Substitutions in a minibinder against a rhodanese domain

The target is a rhodanese domain-containing protein from Dikarya.

Target sequence: MANVSDLKYITVATLREWLKKGKSASNDKFAIVDVRDSDYAGGHIKGCLHFPSGNFYNSLSELKDTLVQRNARDVVIHCAMSQSRAPKAALTFMKETAGLEHPFRVWVLKGGFTKWVMEYGEDSEVTEDYDRRFWDDDY

Starting binder: QGLDEPVVEEIMSIFEDFAPGLADSPEIQEFKRLLKEDPAAAIELFRSFPREAQRALLRAFRLYSATKDDEQRRLAREIFEGLVRAYRAQ

A model of the two together, with the target as the first chain:
Amino acid sequence: MANVSDLKYITVATLREWLKKGKSASNDKFAIVDVRDSDYAGGHIKGCLHFPSGNFYNSLSELKDTLVQRNARDVVIHCAMSQSRAPKAALTFMKETAGLEHPFRVWVLKGGFTKWVMEYGEDSEVTEDYDRRFWDDDY
Amino acid sequence: QGLDEPVVEEIMSIFEDFAPGLADSPEIQEFKRLLKEDPAAAIELFRSFPREAQRALLRAFRLYSATKDDEQRRLAREIFEGLVRAYRAQ
């Protein structure tokens, strides 16, 4: 049974390199899964799949089919900070895909979209729909 | 008039991502209840929270309330504005 000690993490710098070269460190196709809920705003990583955490379990069949269709071997999962929703989604995904003939390497994006947007939000080659307004906190 | 249960659960799920481990505290559980039953009392309770928890709640409410215009989002925005006022008064 998958548990939290089985989680593997990827940095925003590494994922940016995967996006730039179009393949993972293993020379495989990869996918990025953003599990933000209504906080899916202020931008997102280019080409990500949006599967909100609040309905994640019920959408797993659709996600799995999409990943298989794309032949994605590496799956990077993230939320806003990757401290709660993304680790839980990753564990659920690992548990529910463990018996499949299409194996996945599952990664949690360290720092989540908040770290990504701080480093790369204004780089339109890797970030889509960036909106500075959502990231300027002055209260 | 308070927020619906699914709305509270979504906002607090966002909050937990910014402040992991705090969601189970008795104070946060009471805050969740008050958001559904008496938002003004929830705003008063917020004043007693550590600054880190306050900032995480402000972030969660802001993000939840910013993207649509329906009754629950409008109420969440009103609560958010109350939380901002409470935060700034400290």

Nothing here was measured: every structure and outcome is a computed prediction.

Trial 1 is Glu10Tyr + Ser13Leu. In the binder's first helix, Glu10 packs against target Asp37 and hydrogen-bonds to target Ser38, while Ser13 grazes target Asp37 and Arg85. Should this pair be avoided?

Result: Yes, predicted binding drops sharply, and no reliable pose emerges. Lost hydrogen bonds or added bulk could be responsible.

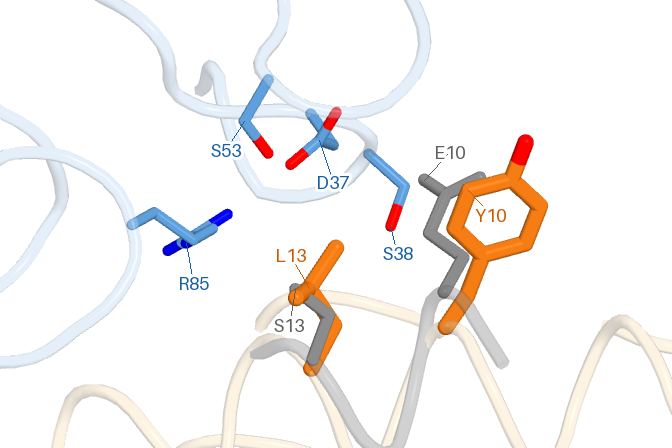
Glu10Tyr + Ser13Leu near target Asp37, Ser38 and Arg85, with old side chains gray, new ones orange and target residues blue. Here and below, any dashes link polar atoms that lie close in one sampled model; some don't hold up in repeat predictions, and the text doesn't count them.

Trial 2 is Asp17Lys + Tyr64Phe. Binder Asp17, in helix 1, hydrogen-bonds to the backbone of target Ala80, Met81, Gln83 and Ser84 and forms a salt bridge with target Arg85. Binder Tyr64, in helix 4, rests on target Ser38. Is predicted binding unchanged?

Result: No, it falls steeply, with no dependable pose. A site offering backbone amides and an arginine probably rejects a positive charge, though Phe64 may contribute.

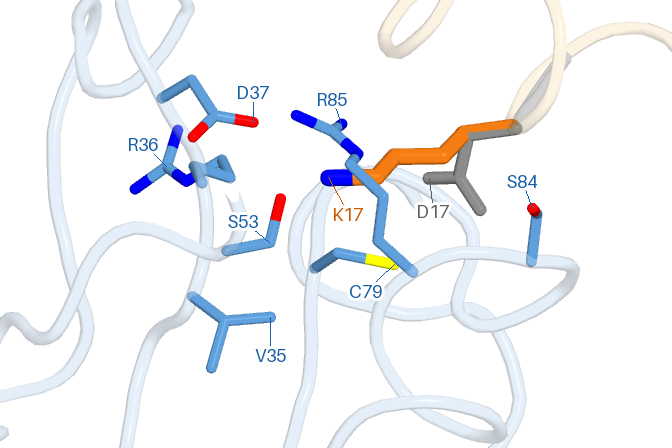
Asp17Lys, laid onto the earlier pose, near target Cys79, Ser84 and Arg85.

Trial 3 is Ser13Gly + Phe18Tyr. Binder Ser13 makes only glancing contact, while Phe18, also in helix 1, packs against target Ala80 and Met81. Does the modelled binder stick better?

Result: Yes, predicted binding improves, and this becomes the baseline. Tyr18 keeps the ring's packing and Gly13 just brushes target Arg85. Elsewhere, binder Leu63 reaches target Phe134 and binder Arg73 bonds to target Ser38, while binder Arg62 loses a backbone bond to target Arg133. Neither substitution can be credited alone.

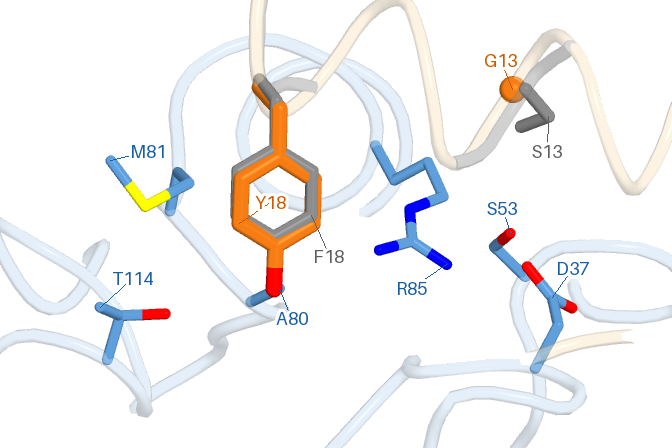
Phe18Tyr + Ser13Gly near target Ala80, Met81 and Arg85.

Trial 4 is Asp17Ile + Tyr18Trp. Both binder residues lie against the target loop around Ala80 and Met81, the aspartate bonding to its backbone and the ring packing on it. Does predicted affinity go up or down?

Result: Far down, without a credible pose. Isoleucine's side chain cannot accept hydrogen bonds, and tryptophan may be too large.

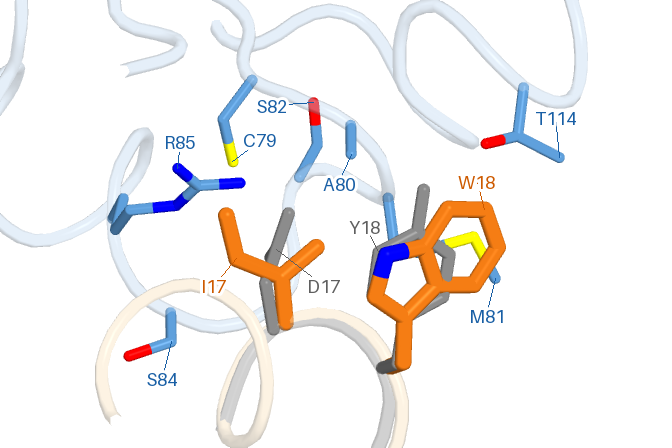
Asp17Ile + Tyr18Trp, laid onto the earlier pose, near target Ala80, Met81 and Arg85.

Trial 5 is Tyr18Ala + Leu63Lys. Binder Tyr18 covers target Ala80 and Met81, and Leu63, in helix 4, lies against target Asp39 and Phe134. Should these substitutions be avoided?

Result: Yes, predicted binding is much weaker, and the binder finds no convincing placement. Removing hydrophobic packing at both sites probably outweighs any attraction between the lysine and target Asp39.

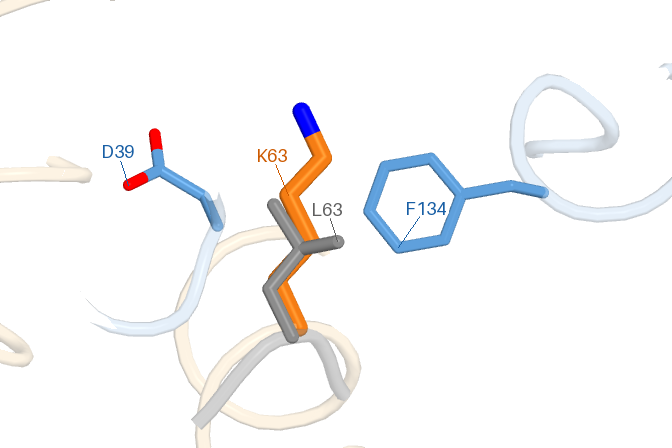
Leu63Lys near target Asp39 and Phe134.

Trial 6 is Ile14Leu. Binder Ile14, in helix 1, packs against target Asp39. Does swapping it for an isomer leave predicted binding unchanged?

Result: No, it plunges, and no trustworthy pose remains. Since only the branching differs, side-chain shape seems to matter here.

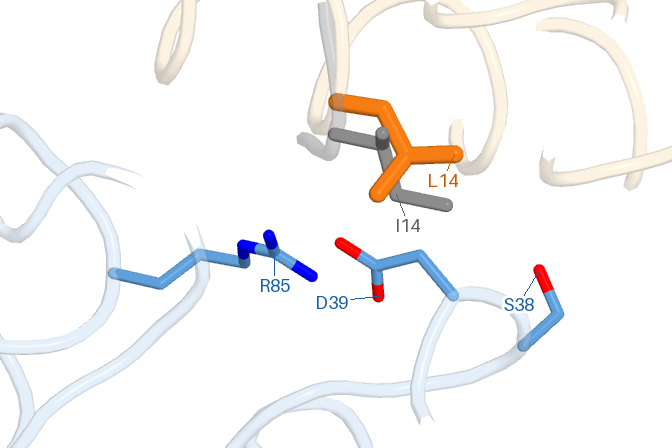
Ile14Leu near target Ser38, Asp39 and Arg85.

Trial 7 is Glu16Ser + Arg73Met. Binder Glu16, in helix 1, touches target Ser84 and forms a salt bridge with target Lys88. Binder Arg73, in helix 5, hydrogen-bonds to target Ser38. Would you expect a tighter grip?

Result: No, predicted binding worsens. Ser16 hydrogen-bonds to target Ser84 but cannot keep the salt bridge, Met73 makes no lasting contact, and binder Asp17 loses a bond to target Gln83. The lost charge pair is one plausible cause.

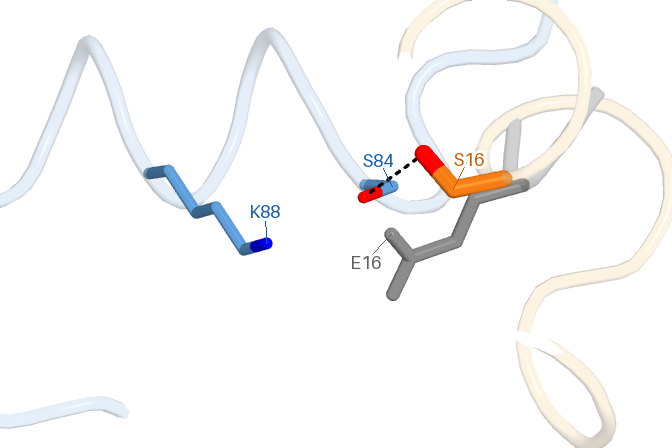
Glu16Ser near target Ser84 and Lys88.

Trial 8 is Leu63Phe. Binder Leu63 sits against target Asp39 and Phe134. Which way does an aromatic ring push predicted affinity?

Result: Up, and Phe63 joins the baseline. It keeps both neighbors and also reaches target Ala41, probably filling the space more completely. Binder Arg62 regains its bond to target Arg133, while binder Arg73 releases target Ser38.

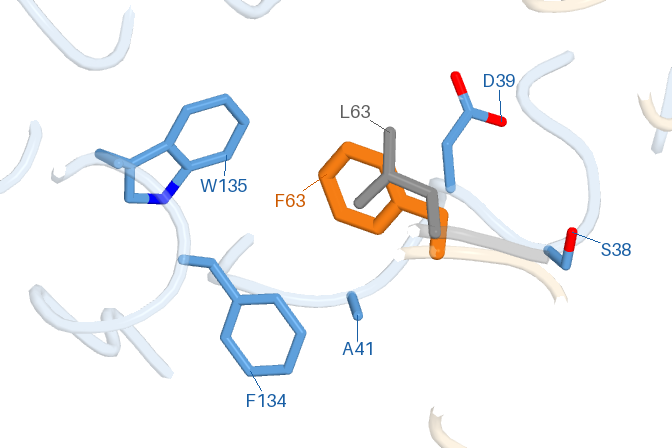
Leu63Phe near target Asp39, Ala41 and Phe134.

Trial 9 is Tyr18Ser + Tyr87Leu + Arg88Asn. Binder Tyr18 packs against target Ala80 and Met81, while Tyr87 and Arg88, in helix 5, lie against the target's terminal Tyr139. Is this a combination to avoid?

Result: Yes, predicted binding falls heavily. Ser18 only skims target Met81 and Gln83, Leu87 and Asn88 lose hold of target Tyr139, and binder Phe63 leaves target Ala41. The smaller side chains apparently cannot cover these surfaces.

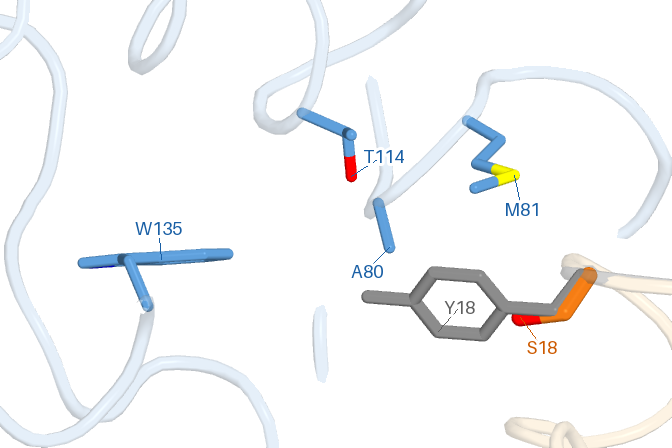
Tyr18Ser near target Ala80 and Met81.

Trial 10 is Ile14Val + Leu58Ala + Arg88Met. Binder Ile14 contacts target Asp39 and Arg85, while Leu58, in helix 4, and Arg88 pack against target Tyr139. Does predicted binding hold steady?

Result: No, it drops greatly. Val14 keeps only target Asp39, Ala58 loses contact, and Met88 hardly reaches target Tyr139. Binder Glu10 also loses a hydrogen bond to target Ser38. New bonds from binder Arg59 and Arg62 to the target's tail backbone do not seem to repay these losses.

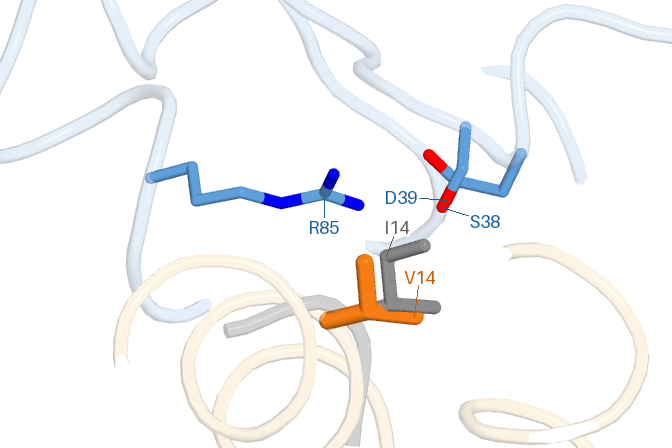
Ile14Val near target Asp39 and Arg85.

Trial 11 is Glu10Leu. Binder Glu10 lies against target Asp37 and bonds to both the backbone and side chain of target Ser38. Is a hydrophobic replacement predicted to stick better?

Result: No, predicted binding is far worse, with no settled pose. As with tyrosine in trial 1, the carboxylate is gone, suggesting that its hydrogen bonds matter.

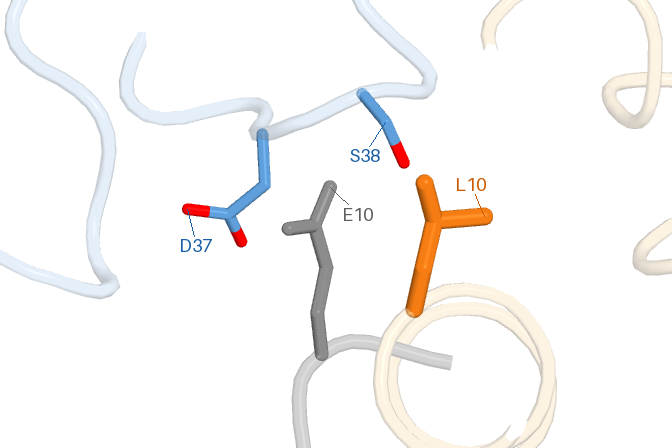
Glu10Leu near target Asp37 and Ser38.

Trial 12 is Glu10Asp, which shortens the binder side chain bonded to target Ser38. Does predicted affinity rise or fall?

Result: Neither, it seems, and the baseline keeps Glu10. Asp10 still hydrogen-bonds to target Ser38, though not to its backbone, and sits near the like charge of target Asp37. Binder Tyr64 gains packing on target Ser38. Keeping a carboxylate appears sufficient.

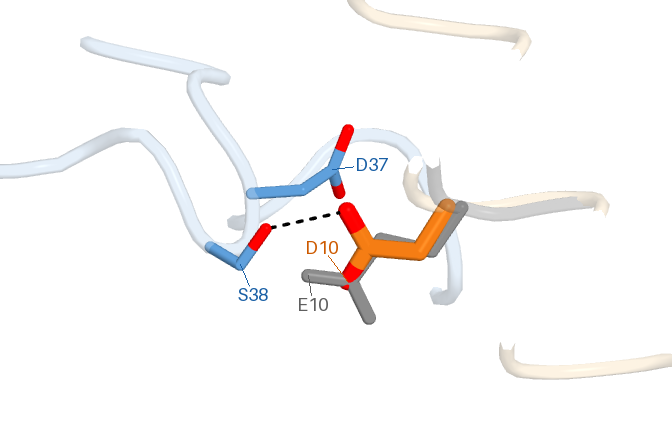
Glu10Asp near target Asp37 and Ser38.

Trial 13 is Tyr64Phe + Arg73Asp. In the baseline, both binder residues merely brush target Ser38. Should this pair be avoided?

Result: Yes, predicted binding declines sharply. Phe64 packs against target Ser38 and Asp73 has no persistent contact, which hardly explains the loss. Another negative charge near target Asp37 and Asp39 may be unfavorable, or the missing hydroxyl may matter.

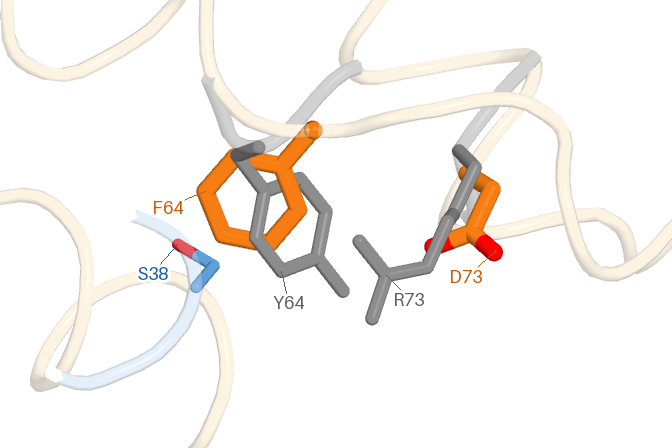
Tyr64Phe + Arg73Asp near target Ser38.

Trial 14 is Arg62Lys + Thr67Val, both in binder helix 4. Arg62 hydrogen-bonds to the backbone of target Arg133, and Thr67 has no regular target contact. Is predicted binding left unchanged?

Result: No, it goes up, and both substitutions enter the baseline. Lys62 bonds to the backbone of target Arg133 and Phe134, packs on the latter and forms a salt bridge with target Asp137. Binder Tyr18 and Arg73 gain hydrogen bonds to target Thr114 and Ser38, respectively. Lysine may fit this acidic tail better, though Val67, still out of contact, could help indirectly.

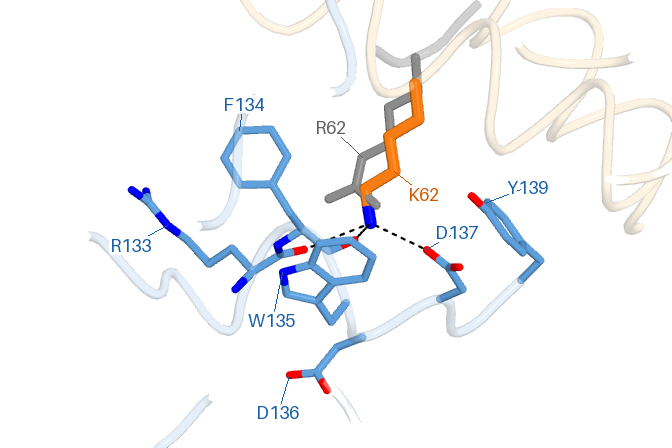
Arg62Lys near target Arg133, Phe134 and Asp137.

Trial 15 is Phe15Ala + Lys36Phe + Arg73Gly. Binder Phe15, in helix 1, and Lys36, in helix 2, make no consistent target contact, while Arg73 hydrogen-bonds to target Ser38. Does the modelled binder hold on better?

Result: Yes, predicted binding improves, and all three are carried forward. None of the new residues steadily touches the target, and binder Tyr18 loses its bond to target Thr114, so the contacts do not explain the gain.

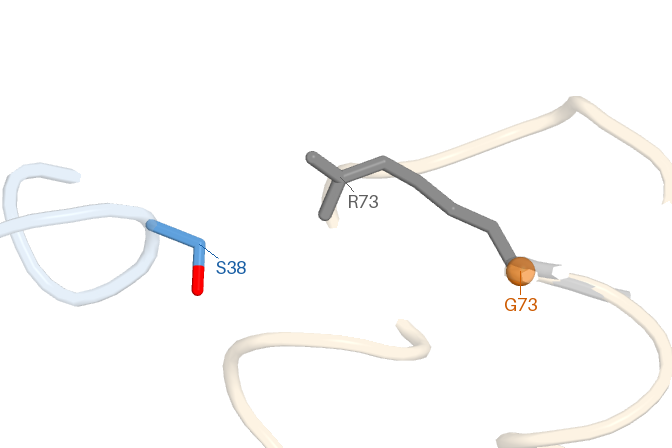
Arg73Gly near target Ser38.

Trial 16 is Asp17Leu. Binder Asp17 packs against target Cys79 and Met81, bonds to the loop's backbone and pairs with target Arg85. Does leucine move predicted affinity up or down?

Result: Steeply down, leaving no reliable pose. Leucine has a similar shape but no carboxylate, so this lone substitution points to charge and hydrogen bonding as the requirement.

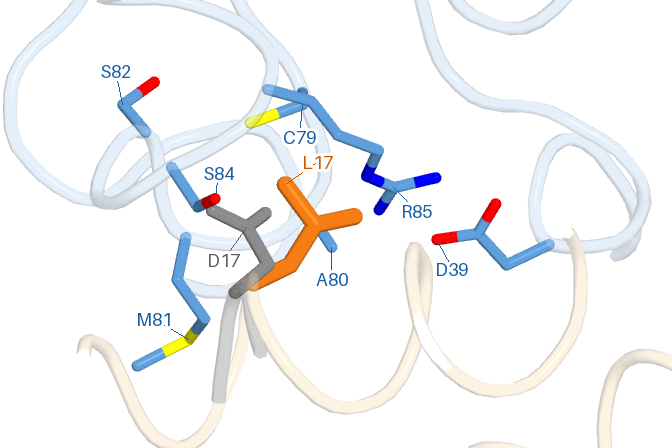
Asp17Leu, laid onto the earlier pose, near target Cys79, Met81 and Arg85.

Trial 17 is Arg59Lys. Binder Arg59, in helix 4, forms a salt bridge with target Asp137. Should this swap be avoided?

Result: Not necessarily; it is predicted to be about neutral, and the baseline keeps Arg59. Lys59 preserves the salt bridge and packs against the same aspartate, so either positive side chain seems to serve.

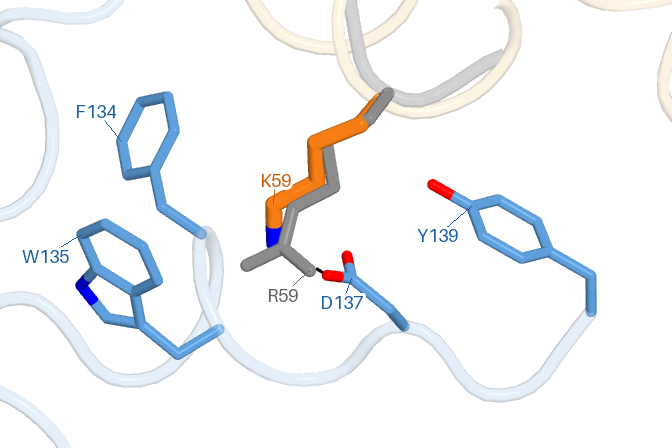
Arg59Lys near target Asp137 and Tyr139.

Trial 18 is Phe63Leu + Tyr64Arg + Tyr87Phe. Binder Phe63 packs against target Asp39, Phe134 and Trp135, Tyr64 grazes target Ser38, and Tyr87 rests on target Tyr139. Does predicted binding stay the same?

Result: No, it falls a long way. Leu63 misses target Trp135, Arg64 and Phe87 keep their predecessors' contacts, and binder Arg88 slips off target Tyr139. Reversing trial 8 probably accounts for part of the loss.

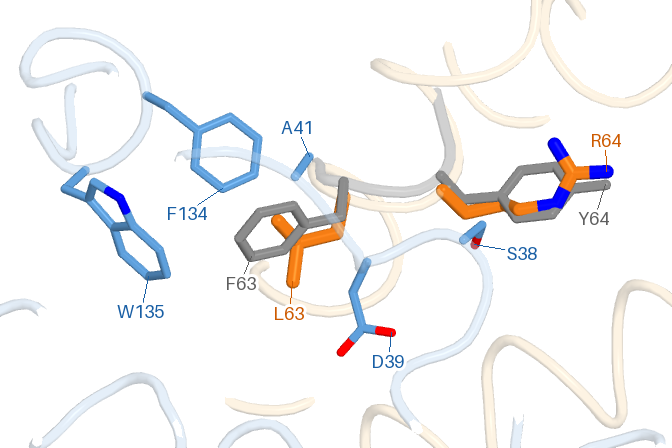
Phe63Leu + Tyr64Arg near target Ser38, Asp39, Phe134 and Trp135.

Trial 19 is Asp17Glu + Lys68Ala. Binder Asp17 bonds along the target loop and pairs with target Arg85, while Lys68, in a binder loop, just touches target Ser38. Is binding expected to improve?

Result: No, it is predicted to be much worse. Glu17 keeps the salt bridge but retains backbone bonding only to target Ala80, and Ala68 loses contact. Glutamate is probably too long for the loop, although it is not tested alone.

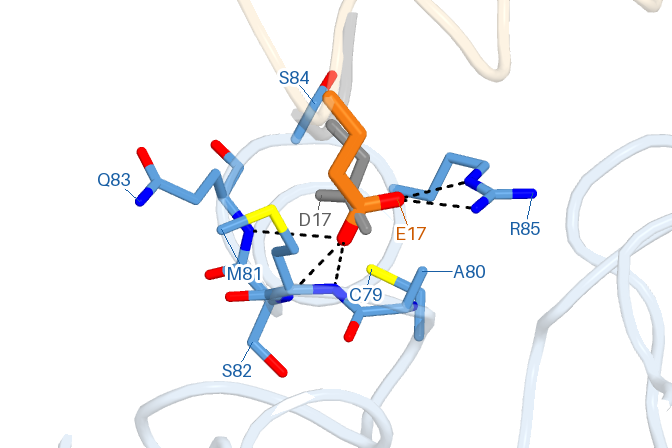
Asp17Glu near target Ala80, Met81, Ser84 and Arg85.

The best design is that of trial 15, predicted to bind far better than the start and with a confidently modelled interface. It carries Ser13Gly + Phe15Ala + Phe18Tyr + Lys36Phe + Arg62Lys + Leu63Phe + Thr67Val + Arg73Gly.

Final binder: QGLDEPVVEEIMGIAEDYAPGLADSPEIQEFKRLLFEDPAAAIELFRSFPREAQRALLRAFKFYSAVKDDEQGRLAREIFEGLVRAYRAQ

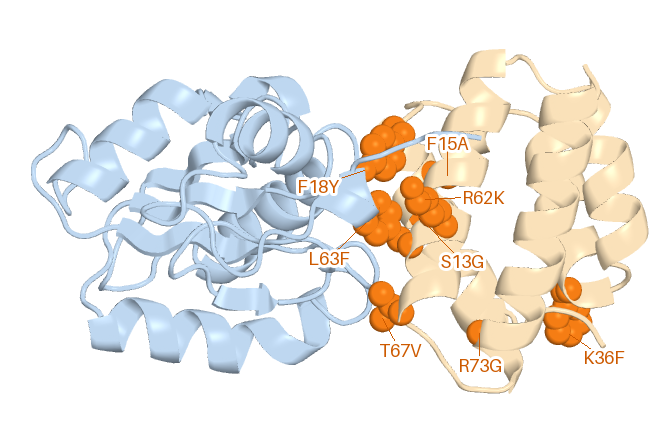
The final complex, with the target pale blue, the binder pale orange and side chains that differ from the start as orange spheres.

What does this target want? In binder helix 1, the predictions favor aspartate at 17 for the target loop from Cys79 to Arg85, a carboxylate at 10 for target Ser38, isoleucine at 14 against target Asp39, and a ring such as tyrosine at 18 over target Ala80 and Met81. In helix 4, they favor phenylalanine at 63 against target Phe134 and Trp135, with arginine or lysine at 59 and probably lysine at 62 for target Asp137. Binder Leu58, Phe80, Val84, Tyr87 and Arg88 supply the packing around target Tyr139.

The predictions argue against hydrophobic residues at binder positions 10 and 17, and against leucine at 14. Less certainly, because these substitutions come in groups, they disfavor lysine or glutamate at 17, small side chains at 18, replacing Glu16 or Tyr64, aspartate at 73, and trimming the residues around target Tyr139.